Client: The target is a helix-turn-helix DNA binding domain protein from unclassified Caudoviricetes.

Target sequence: MGTENDRIWPVITQNIEQALKNQGLNRNALADKSRIPKSTLYRNIEQPEKFTGRELGQIAEALGLPLEALITAAA

Starting minibinder: MTPAEVIASARAGARYLISLIRDYIRRLLNEDDEDGRRDLIRKIDNLLDILAQMPRNGLRNLRRAIAAEAAQ

This is the structural model for those sequences.
Amino acid sequence: MGTENDRIWPVITQNIEQALKNQGLNRNALADKSRIPKSTLYRNIEQPEKFTGRELGQIAEALGLPLEALITAAA
Amino acid sequence: MTPAEVIASARAGARYLISLIRDYIRRLLNEDDEDGRRDLIRKIDNLLDILAQMPRNGLRNLRRAIAAEAAQ
């Protein structure tokens, strides 16, 4: 179990993956909807600290989620 | 979500993010390793960048919630 703040990064990945599963979307579809290059999305989804705040906002918008839903631990 | 719930959610998210930034700053002040300090600075900057997006995102969500309520 990591520290409280270190959990935000894997939490972001988990929330994106869960939203993709819930909506029947794959990463290519997310890249298209969010207008993030496919290679950037694939690389950064595993290391979400590399996303800019703007990119995370675009991902949230594409998933129909508030931005805080990506960063908040639901599980 | 109702407009009130959207506002509450955005405020809670912002407060949580600020608490994380404060904790990272505390860690940075106690970090002596050069690479560790650089990594912490990078993470703080990333969290600040996310926080900077929240007002625009929050207003968009609020407008959406108001429109949904008006359509009922």

All structures and changes in binding here are computed, not measured.

What happens to predicted affinity when p.Val6Ala/p.Tyr16His is introduced into the starting binder, our best design so far?

Consultant: Predicted affinity falls sharply. In the binder's first helix, Tyr16 packs against target Ile71 and Thr72, which the smaller, more polar histidine only grazes. Ala6 also loses valine's faint contact with target Glu68. The lost packing is the likelier cause, though the edits come together. Neither is kept.

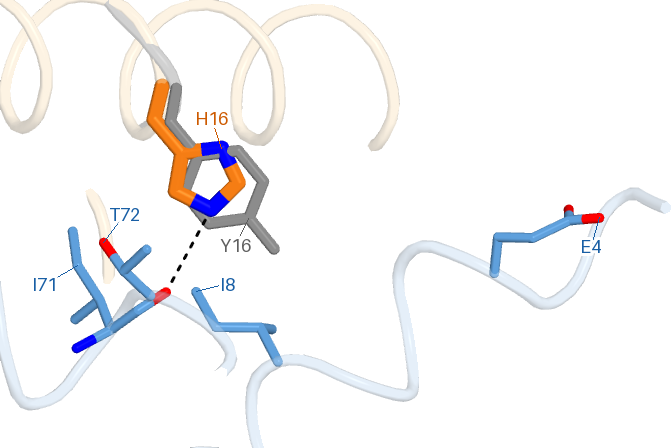
Edit p.Tyr16His near target Ile71 and Thr72, with the old side chain gray, the new one orange and target residues blue. Here and below, any dashes link polar atoms that lie close in one sampled model; the discussion ignores those that don't recur across predictions.

Client: Tag the p.Ile50Trp/p.Arg56Tyr design as better, worse or a tie.

Consultant: Worse, by prediction. Ile50, in the second helix, rests on target Leu56 and Leu67. Tryptophan reaches further, to target Trp9, Ile12 and Ile71 among others, and hydrogen-bonds to the Phe51 backbone, but it leaves Leu67. Binder Asn61 also loses target Pro66, while binder position 56 makes no steady contact either way. More contact need not mean a better fit.

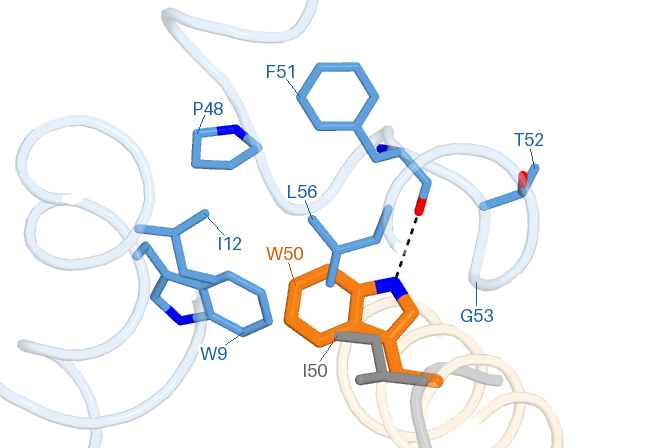
Edit p.Ile50Trp amid target Trp9, Ile12, Phe51 and Leu56.

Client: Does p.Glu31Gln compromise recognition of the target?

Consultant: No, predicted recognition improves, making this the best design so far. Neither residue at this binder loop position holds a target contact, so the contacts don't explain the gain. Removing a negative charge from an acidic loop might help indirectly.

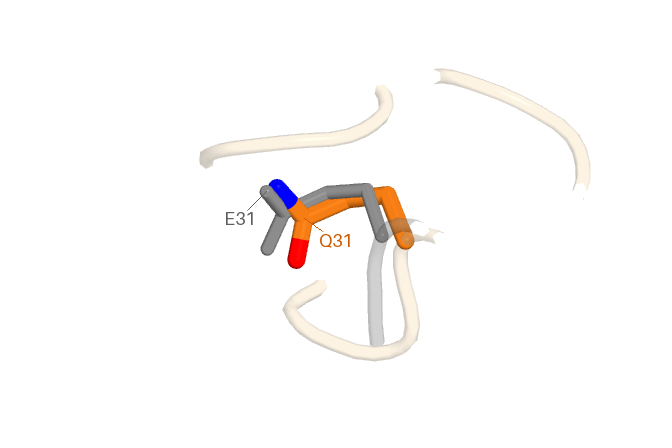
Edit p.Glu31Gln, with no target residue close enough to draw.

Client: In which direction does p.Gln53Ala shift affinity?

Consultant: Neither; predicted affinity is about unchanged. Binder Gln53, in the second helix, lies against target Gly53 and Arg54. Alanine keeps only the glycine contact, suggesting that reaching Arg54 adds little. Gln53 stays.

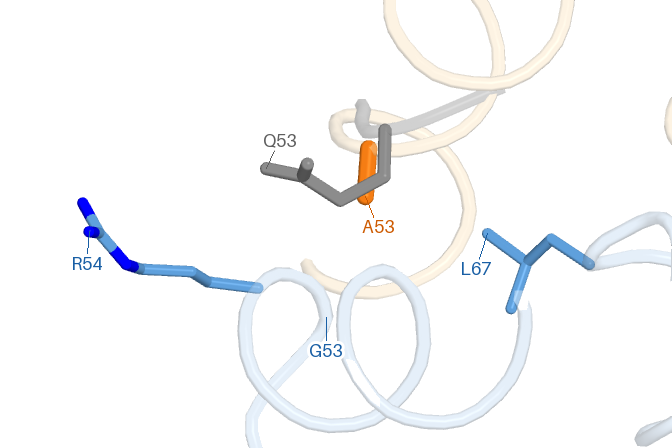
Edit p.Gln53Ala beside target Gly53, Arg54 and Leu67.

Client: Should p.Arg26Glu/p.Leu47Gly be avoided?

Consultant: Yes, predicted binding drops steeply. Binder Leu47 packs on target Trp9, whereas glycine offers no side chain and may loosen the second helix. Binder Ile50 picks up Trp9, but Tyr24 loses its hydrogen bond to target Asp6. Binder position 26 has no steady contact, so I suspect the glycine, without excluding the charge reversal.

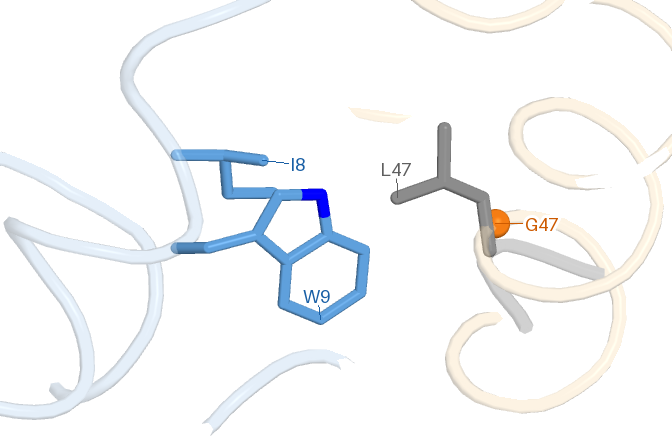
Edit p.Leu47Gly next to target Ile8 and Trp9.

Client: Rate p.Asp23Glu as a modification to the binder.

Consultant: Harmful, the prediction says. Asp23, in the first helix, packs against target Asn5 and hydrogen-bonds to it. Glutamate has the same charge but holds neither contact, so its extra length may suit this spot poorly.

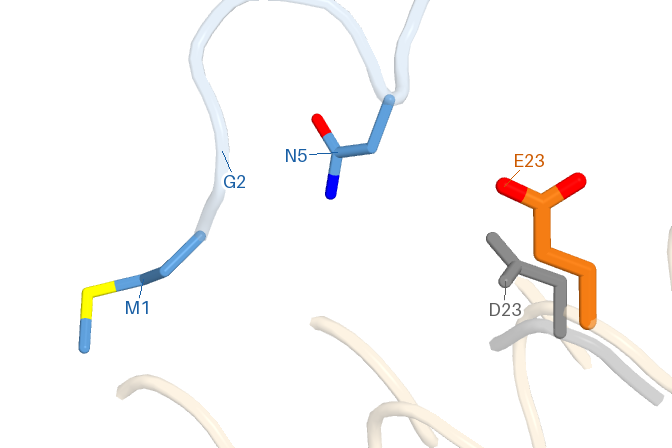
Edit p.Asp23Glu near target Met1, Gly2 and Asn5.

Client: What happens to affinity with p.Met54Asp?

Consultant: Predicted affinity plunges, and the complex cannot be modelled with confidence. Binder Met54, in the second helix, only brushes target Leu67 and Glu68. Still, aspartate would put a negative charge beside a hydrophobic residue and another acid, a plausible mismatch on both counts.

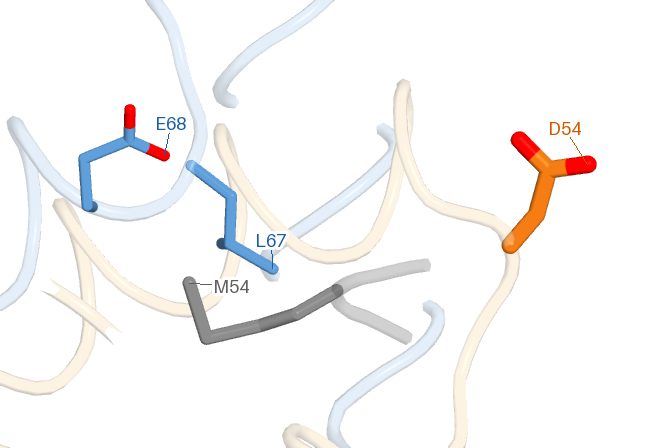
Edit p.Met54Asp laid onto the earlier design's pose, by target Leu67 and Glu68.

Client: Is p.Gln53Asp better, worse or a tie?

Consultant: Worse, as modelled. Aspartate keeps target Gly53 and loses Arg54, which binder Arg56 now touches. Alanine lost that contact harmlessly, so the cost may come from aspartate itself, which is a poor helix former and costly to shield from water.

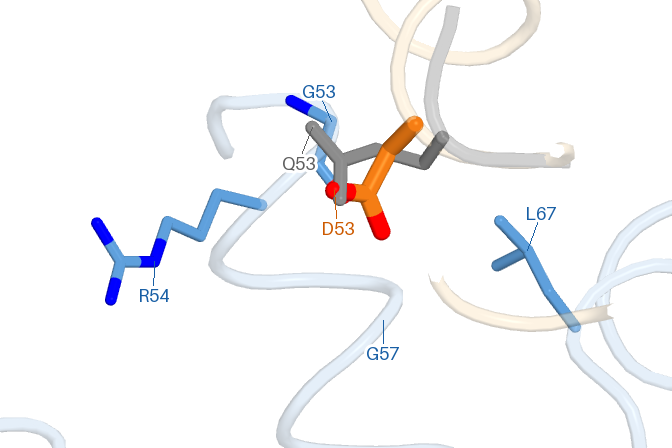
Edit p.Gln53Asp near target Gly53, Arg54 and Gly57.

Client: Does p.Ala10Leu compromise recognition?

Consultant: No, predicted recognition is essentially unaffected. This first-helix position hydrogen-bonds to target Glu68 through its backbone, which leucine does equally well. The larger side chain adds no contact, and Ala10 stays.

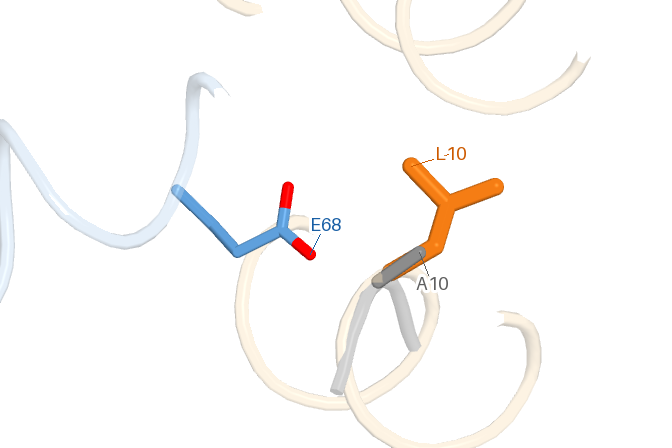
Edit p.Ala10Leu beside target Glu68.

Client: Predict which way p.Ser9Lys/p.Gly13Met shifts affinity.

Consultant: Downward; a large drop is expected. Lys9 loses serine's hydrogen bond to target Glu68 and forms no salt bridge instead. Met13 packs on target Glu68, Ile71 and Thr72, but binder Ala10 loses its backbone bond and Tyr16 its packing. Despite new contacts from the second helix, methionine may wedge the first away where glycine allowed a close approach. Neither edit is isolated.

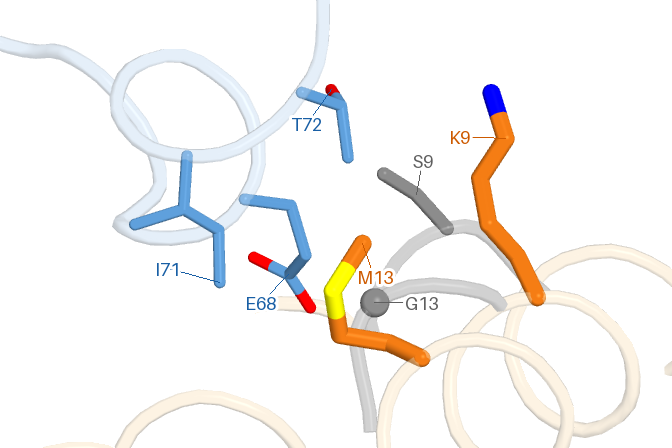
Edits p.Ser9Lys/p.Gly13Met by target Glu68, Ile71 and Thr72.

Client: Should p.Asp49Thr be avoided?

Consultant: Yes, computed binding is much weaker. Binder Asp49 hydrogen-bonds to the backbone of target Gly53, at the start of a helix, where a carboxylate is well suited. Threonine merely rests there, and binder Gln53 loses its packing. New contacts from binder Lys43 and Asn46 apparently cannot compensate.

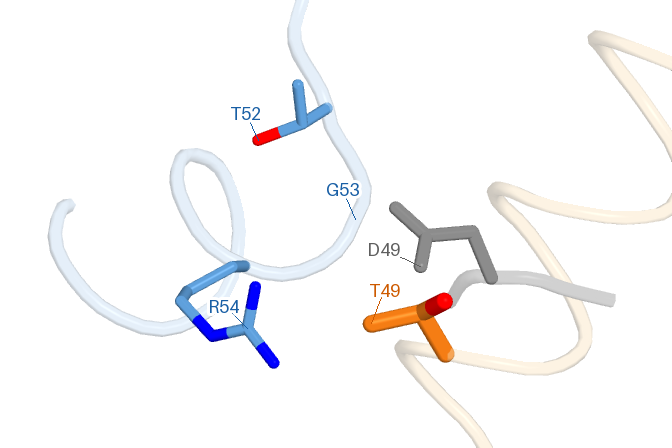
Edit p.Asp49Thr beside target Thr52, Gly53 and Arg54.

Client: How do you rate p.Asp23Gly/p.Asn46Ser?

Consultant: Beneficial, by prediction, so this becomes the best design so far. Ser46, in the second helix, keeps asparagine's hydrogen bond to the backbone of target Glu49 and adds packing on Glu49 and Trp9. Gly23 hardly touches target Asn5, but binder Leu20 and Tyr24 gain hydrogen bonds to that residue. Smaller side chains may let the helices settle closer, though the credit cannot be divided.

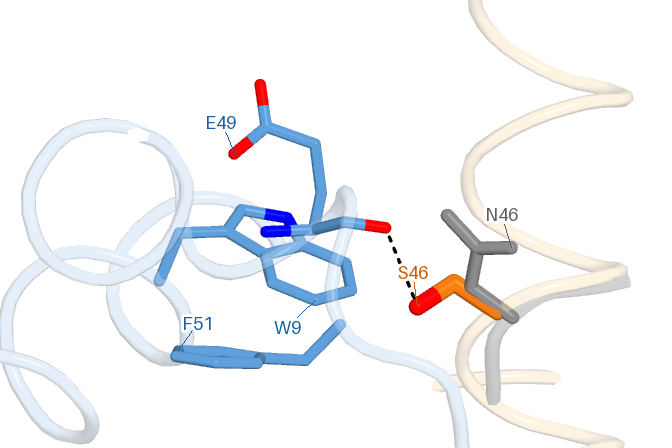
Edit p.Asn46Ser near target Trp9, Glu49 and Phe51.

Client: What does p.Tyr16Met/p.Gln53Lys do to affinity?

Consultant: Predicted affinity falls a long way, and no reliable arrangement of the complex emerges. Methionine removes the ring that lay on target Ile71 and Thr72, while lysine brings a positive charge toward target Arg54. Either could be responsible, although this is another poor result without Tyr16.

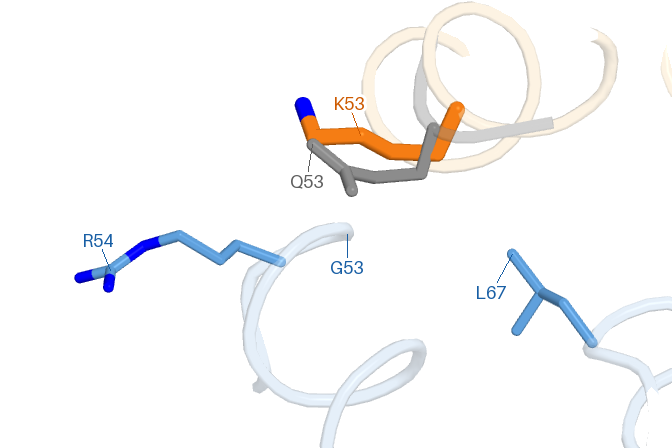
Edit p.Gln53Lys near target Gly53, Arg54 and Leu67.

Client: Better, worse or a tie for p.Asn57Phe?

Consultant: Far worse, in the prediction. Binder Asn57, in the second helix, packs on target Leu67 and hydrogen-bonds to its backbone. Phenylalanine cannot form that bond and lies against target Gly57 instead. Although binder Arg27 and Met54 gain contacts, this site seems to need the small polar amide.

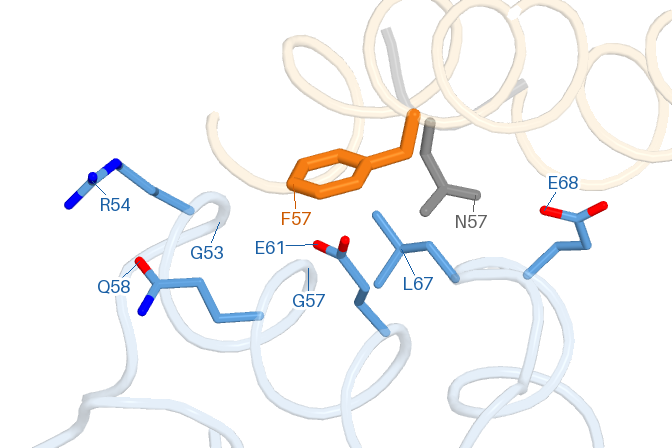
Edit p.Asn57Phe among target Gly57, Glu61 and Leu67.

Client: Does p.Ile18Arg/p.Tyr24Phe compromise recognition?

Consultant: No, modelled recognition is much the same. Binder Tyr24, in the first helix, hydrogen-bonds to target Asn5, Asp6 and Trp9. Phenylalanine gives up those bonds but packs against all three, perhaps an even trade. Binder position 18 has no steady contact before or after. Neither edit is carried forward.

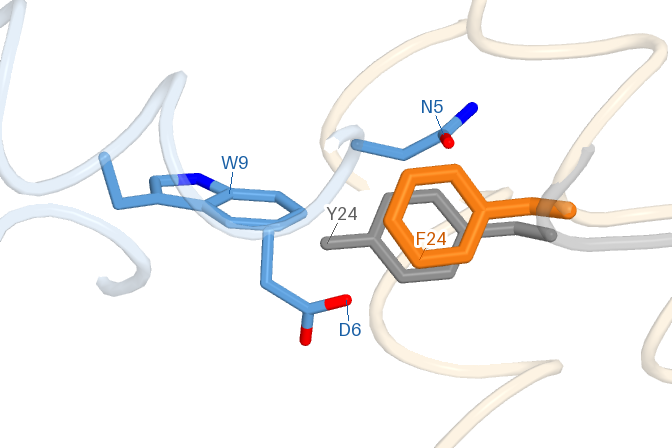
Edit p.Tyr24Phe against target Asn5, Asp6 and Trp9.

Client: Which way does p.Leu20Ala/p.Leu47Pro move affinity?

Consultant: Downward, and steeply, by prediction. Ala20 keeps its backbone bond to target Asn5 but loses leucine's packing on Asn5 and Ile8. Pro47 touches target Trp9 but not Ile8, and may distort the second helix. Binder Lys43 also leaves Trp9. Together the edits uncover a hydrophobic patch, which extra packing from binder Ile50 seemingly cannot make good.

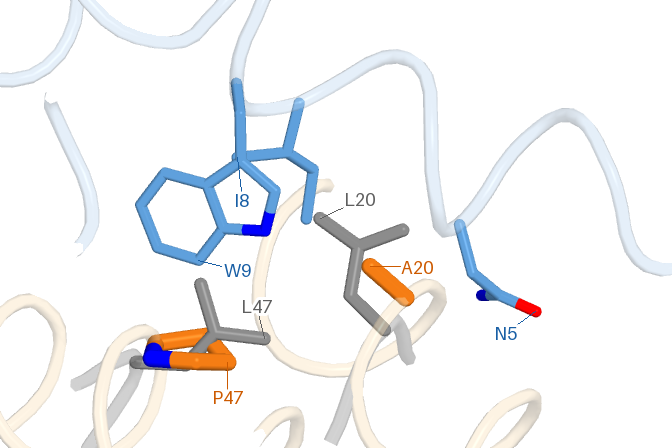
Edits p.Leu20Ala/p.Leu47Pro near target Asn5, Ile8 and Trp9.

Client: Should p.Tyr24Phe on its own be avoided?

Consultant: Not necessarily; it is predicted to be neutral. The ring again packs on target Asn5, Asp6 and Trp9, though binder Leu20 loses its bond to Asn5 and Ser46 its contact with Trp9. The hydroxyl appears dispensable, but with no gain, Tyr24 stays.

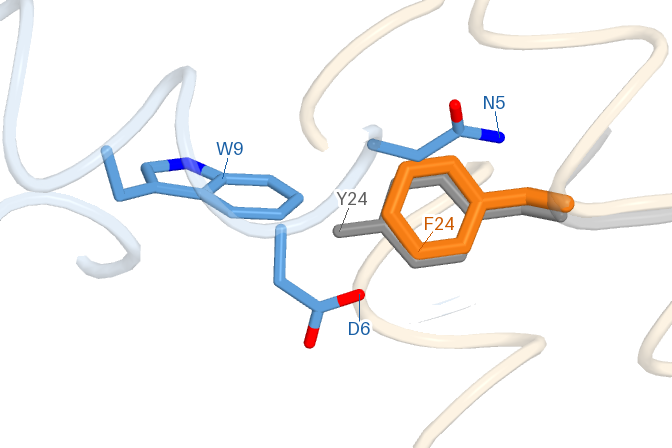
Edit p.Tyr24Phe alone, beside target Asn5, Asp6 and Trp9.

Client: Rate p.Gly23Lys/p.Arg64Lys for me.

Consultant: Harmful, as computed. Binder Arg64, late in the second helix, forms a salt bridge with target Glu61 that lysine fails to hold despite its like charge. Lys23 finds no steady partner, and binder Leu20 loses its bond to target Asn5. That echoes the long glutamate at binder position 23, but either edit could carry the cost.

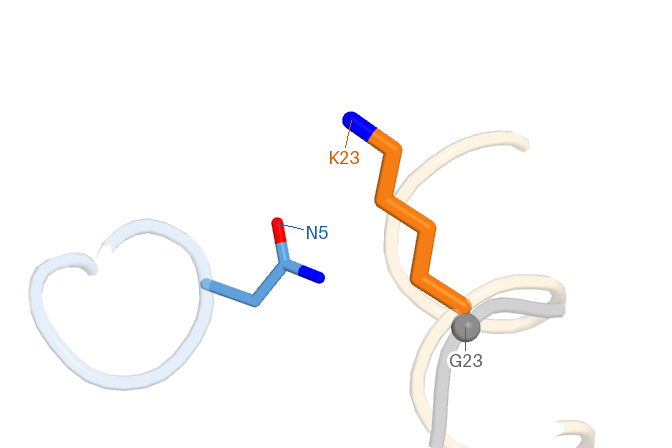
Edit p.Gly23Lys near target Asn5.

Client: What happens to affinity with p.Ile18Arg alone?

Consultant: Predicted affinity holds steady. Neither side chain at this first-helix position engages the target, which probably explains why such different chemistry is tolerated. Ile18 stays.

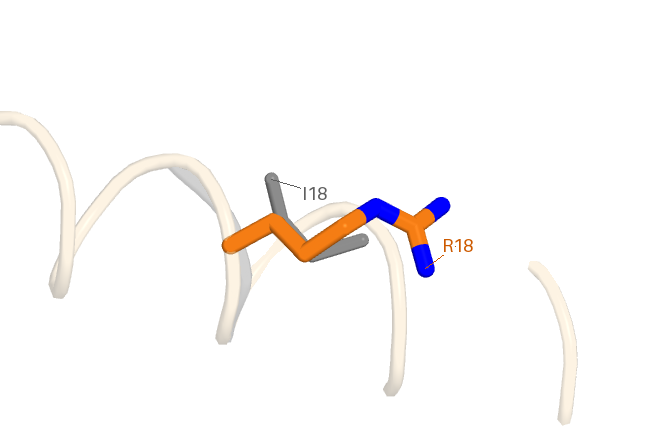
Edit p.Ile18Arg, with no target residue near enough to show.

Client: Which design is best overall?

Consultant: The one carrying p.Asp23Gly/p.Glu31Gln/p.Asn46Ser. It is predicted to bind far better than the start, with a confidently modelled interface.

Final sequence: MTPAEVIASARAGARYLISLIRGYIRRLLNQDDEDGRRDLIRKIDSLLDILAQMPRNGLRNLRRAIAAEAAQ

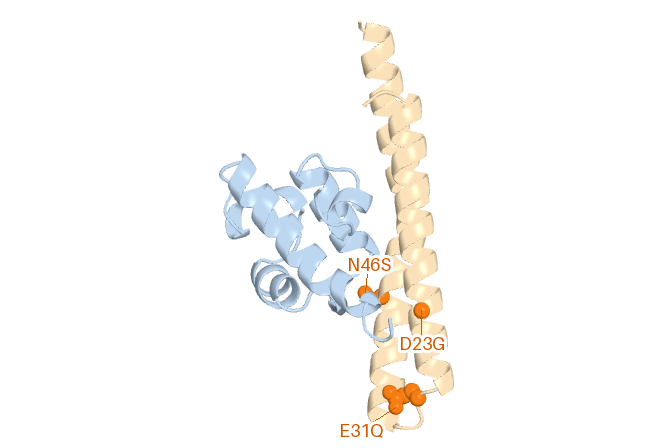
The whole final complex, with the target pale blue, the binder pale orange and side chains that differ from the start as orange spheres.

Client: What does this target want from a binder?

Consultant: The predictions favor two helices laying hydrophobic side chains across its surface: Leu20 and Leu47 on target Ile8 and Trp9, Tyr16 and Leu17 on Ile71, and Ile50 and Met54 on Leu67. Tyrosine and phenylalanine both serve at binder position 24, beside target Asn5, Asp6 and Trp9.

They also favor well-placed polar groups, especially binder Asp49 and Asn57, which bond to the target backbone at Gly53 and Leu67. Binder Ser9 bonds to target Glu68, Arg27 and Lys43 pair with Asp6, and Arg60 and Arg64 with Glu61.

Small residues look preferable at binder positions 13, 23 and 46, though much of that evidence comes from paired edits, and glutamine beats glutamate at 31. Binder positions 10 and 18 tolerate the edits tried, and 53 accepts alanine. The predictions argue against aspartate at 53 or 54, threonine at 49 and phenylalanine at 57 and, less directly, against tryptophan at 50, replacing Tyr16 or trimming the leucines at 20 and 47.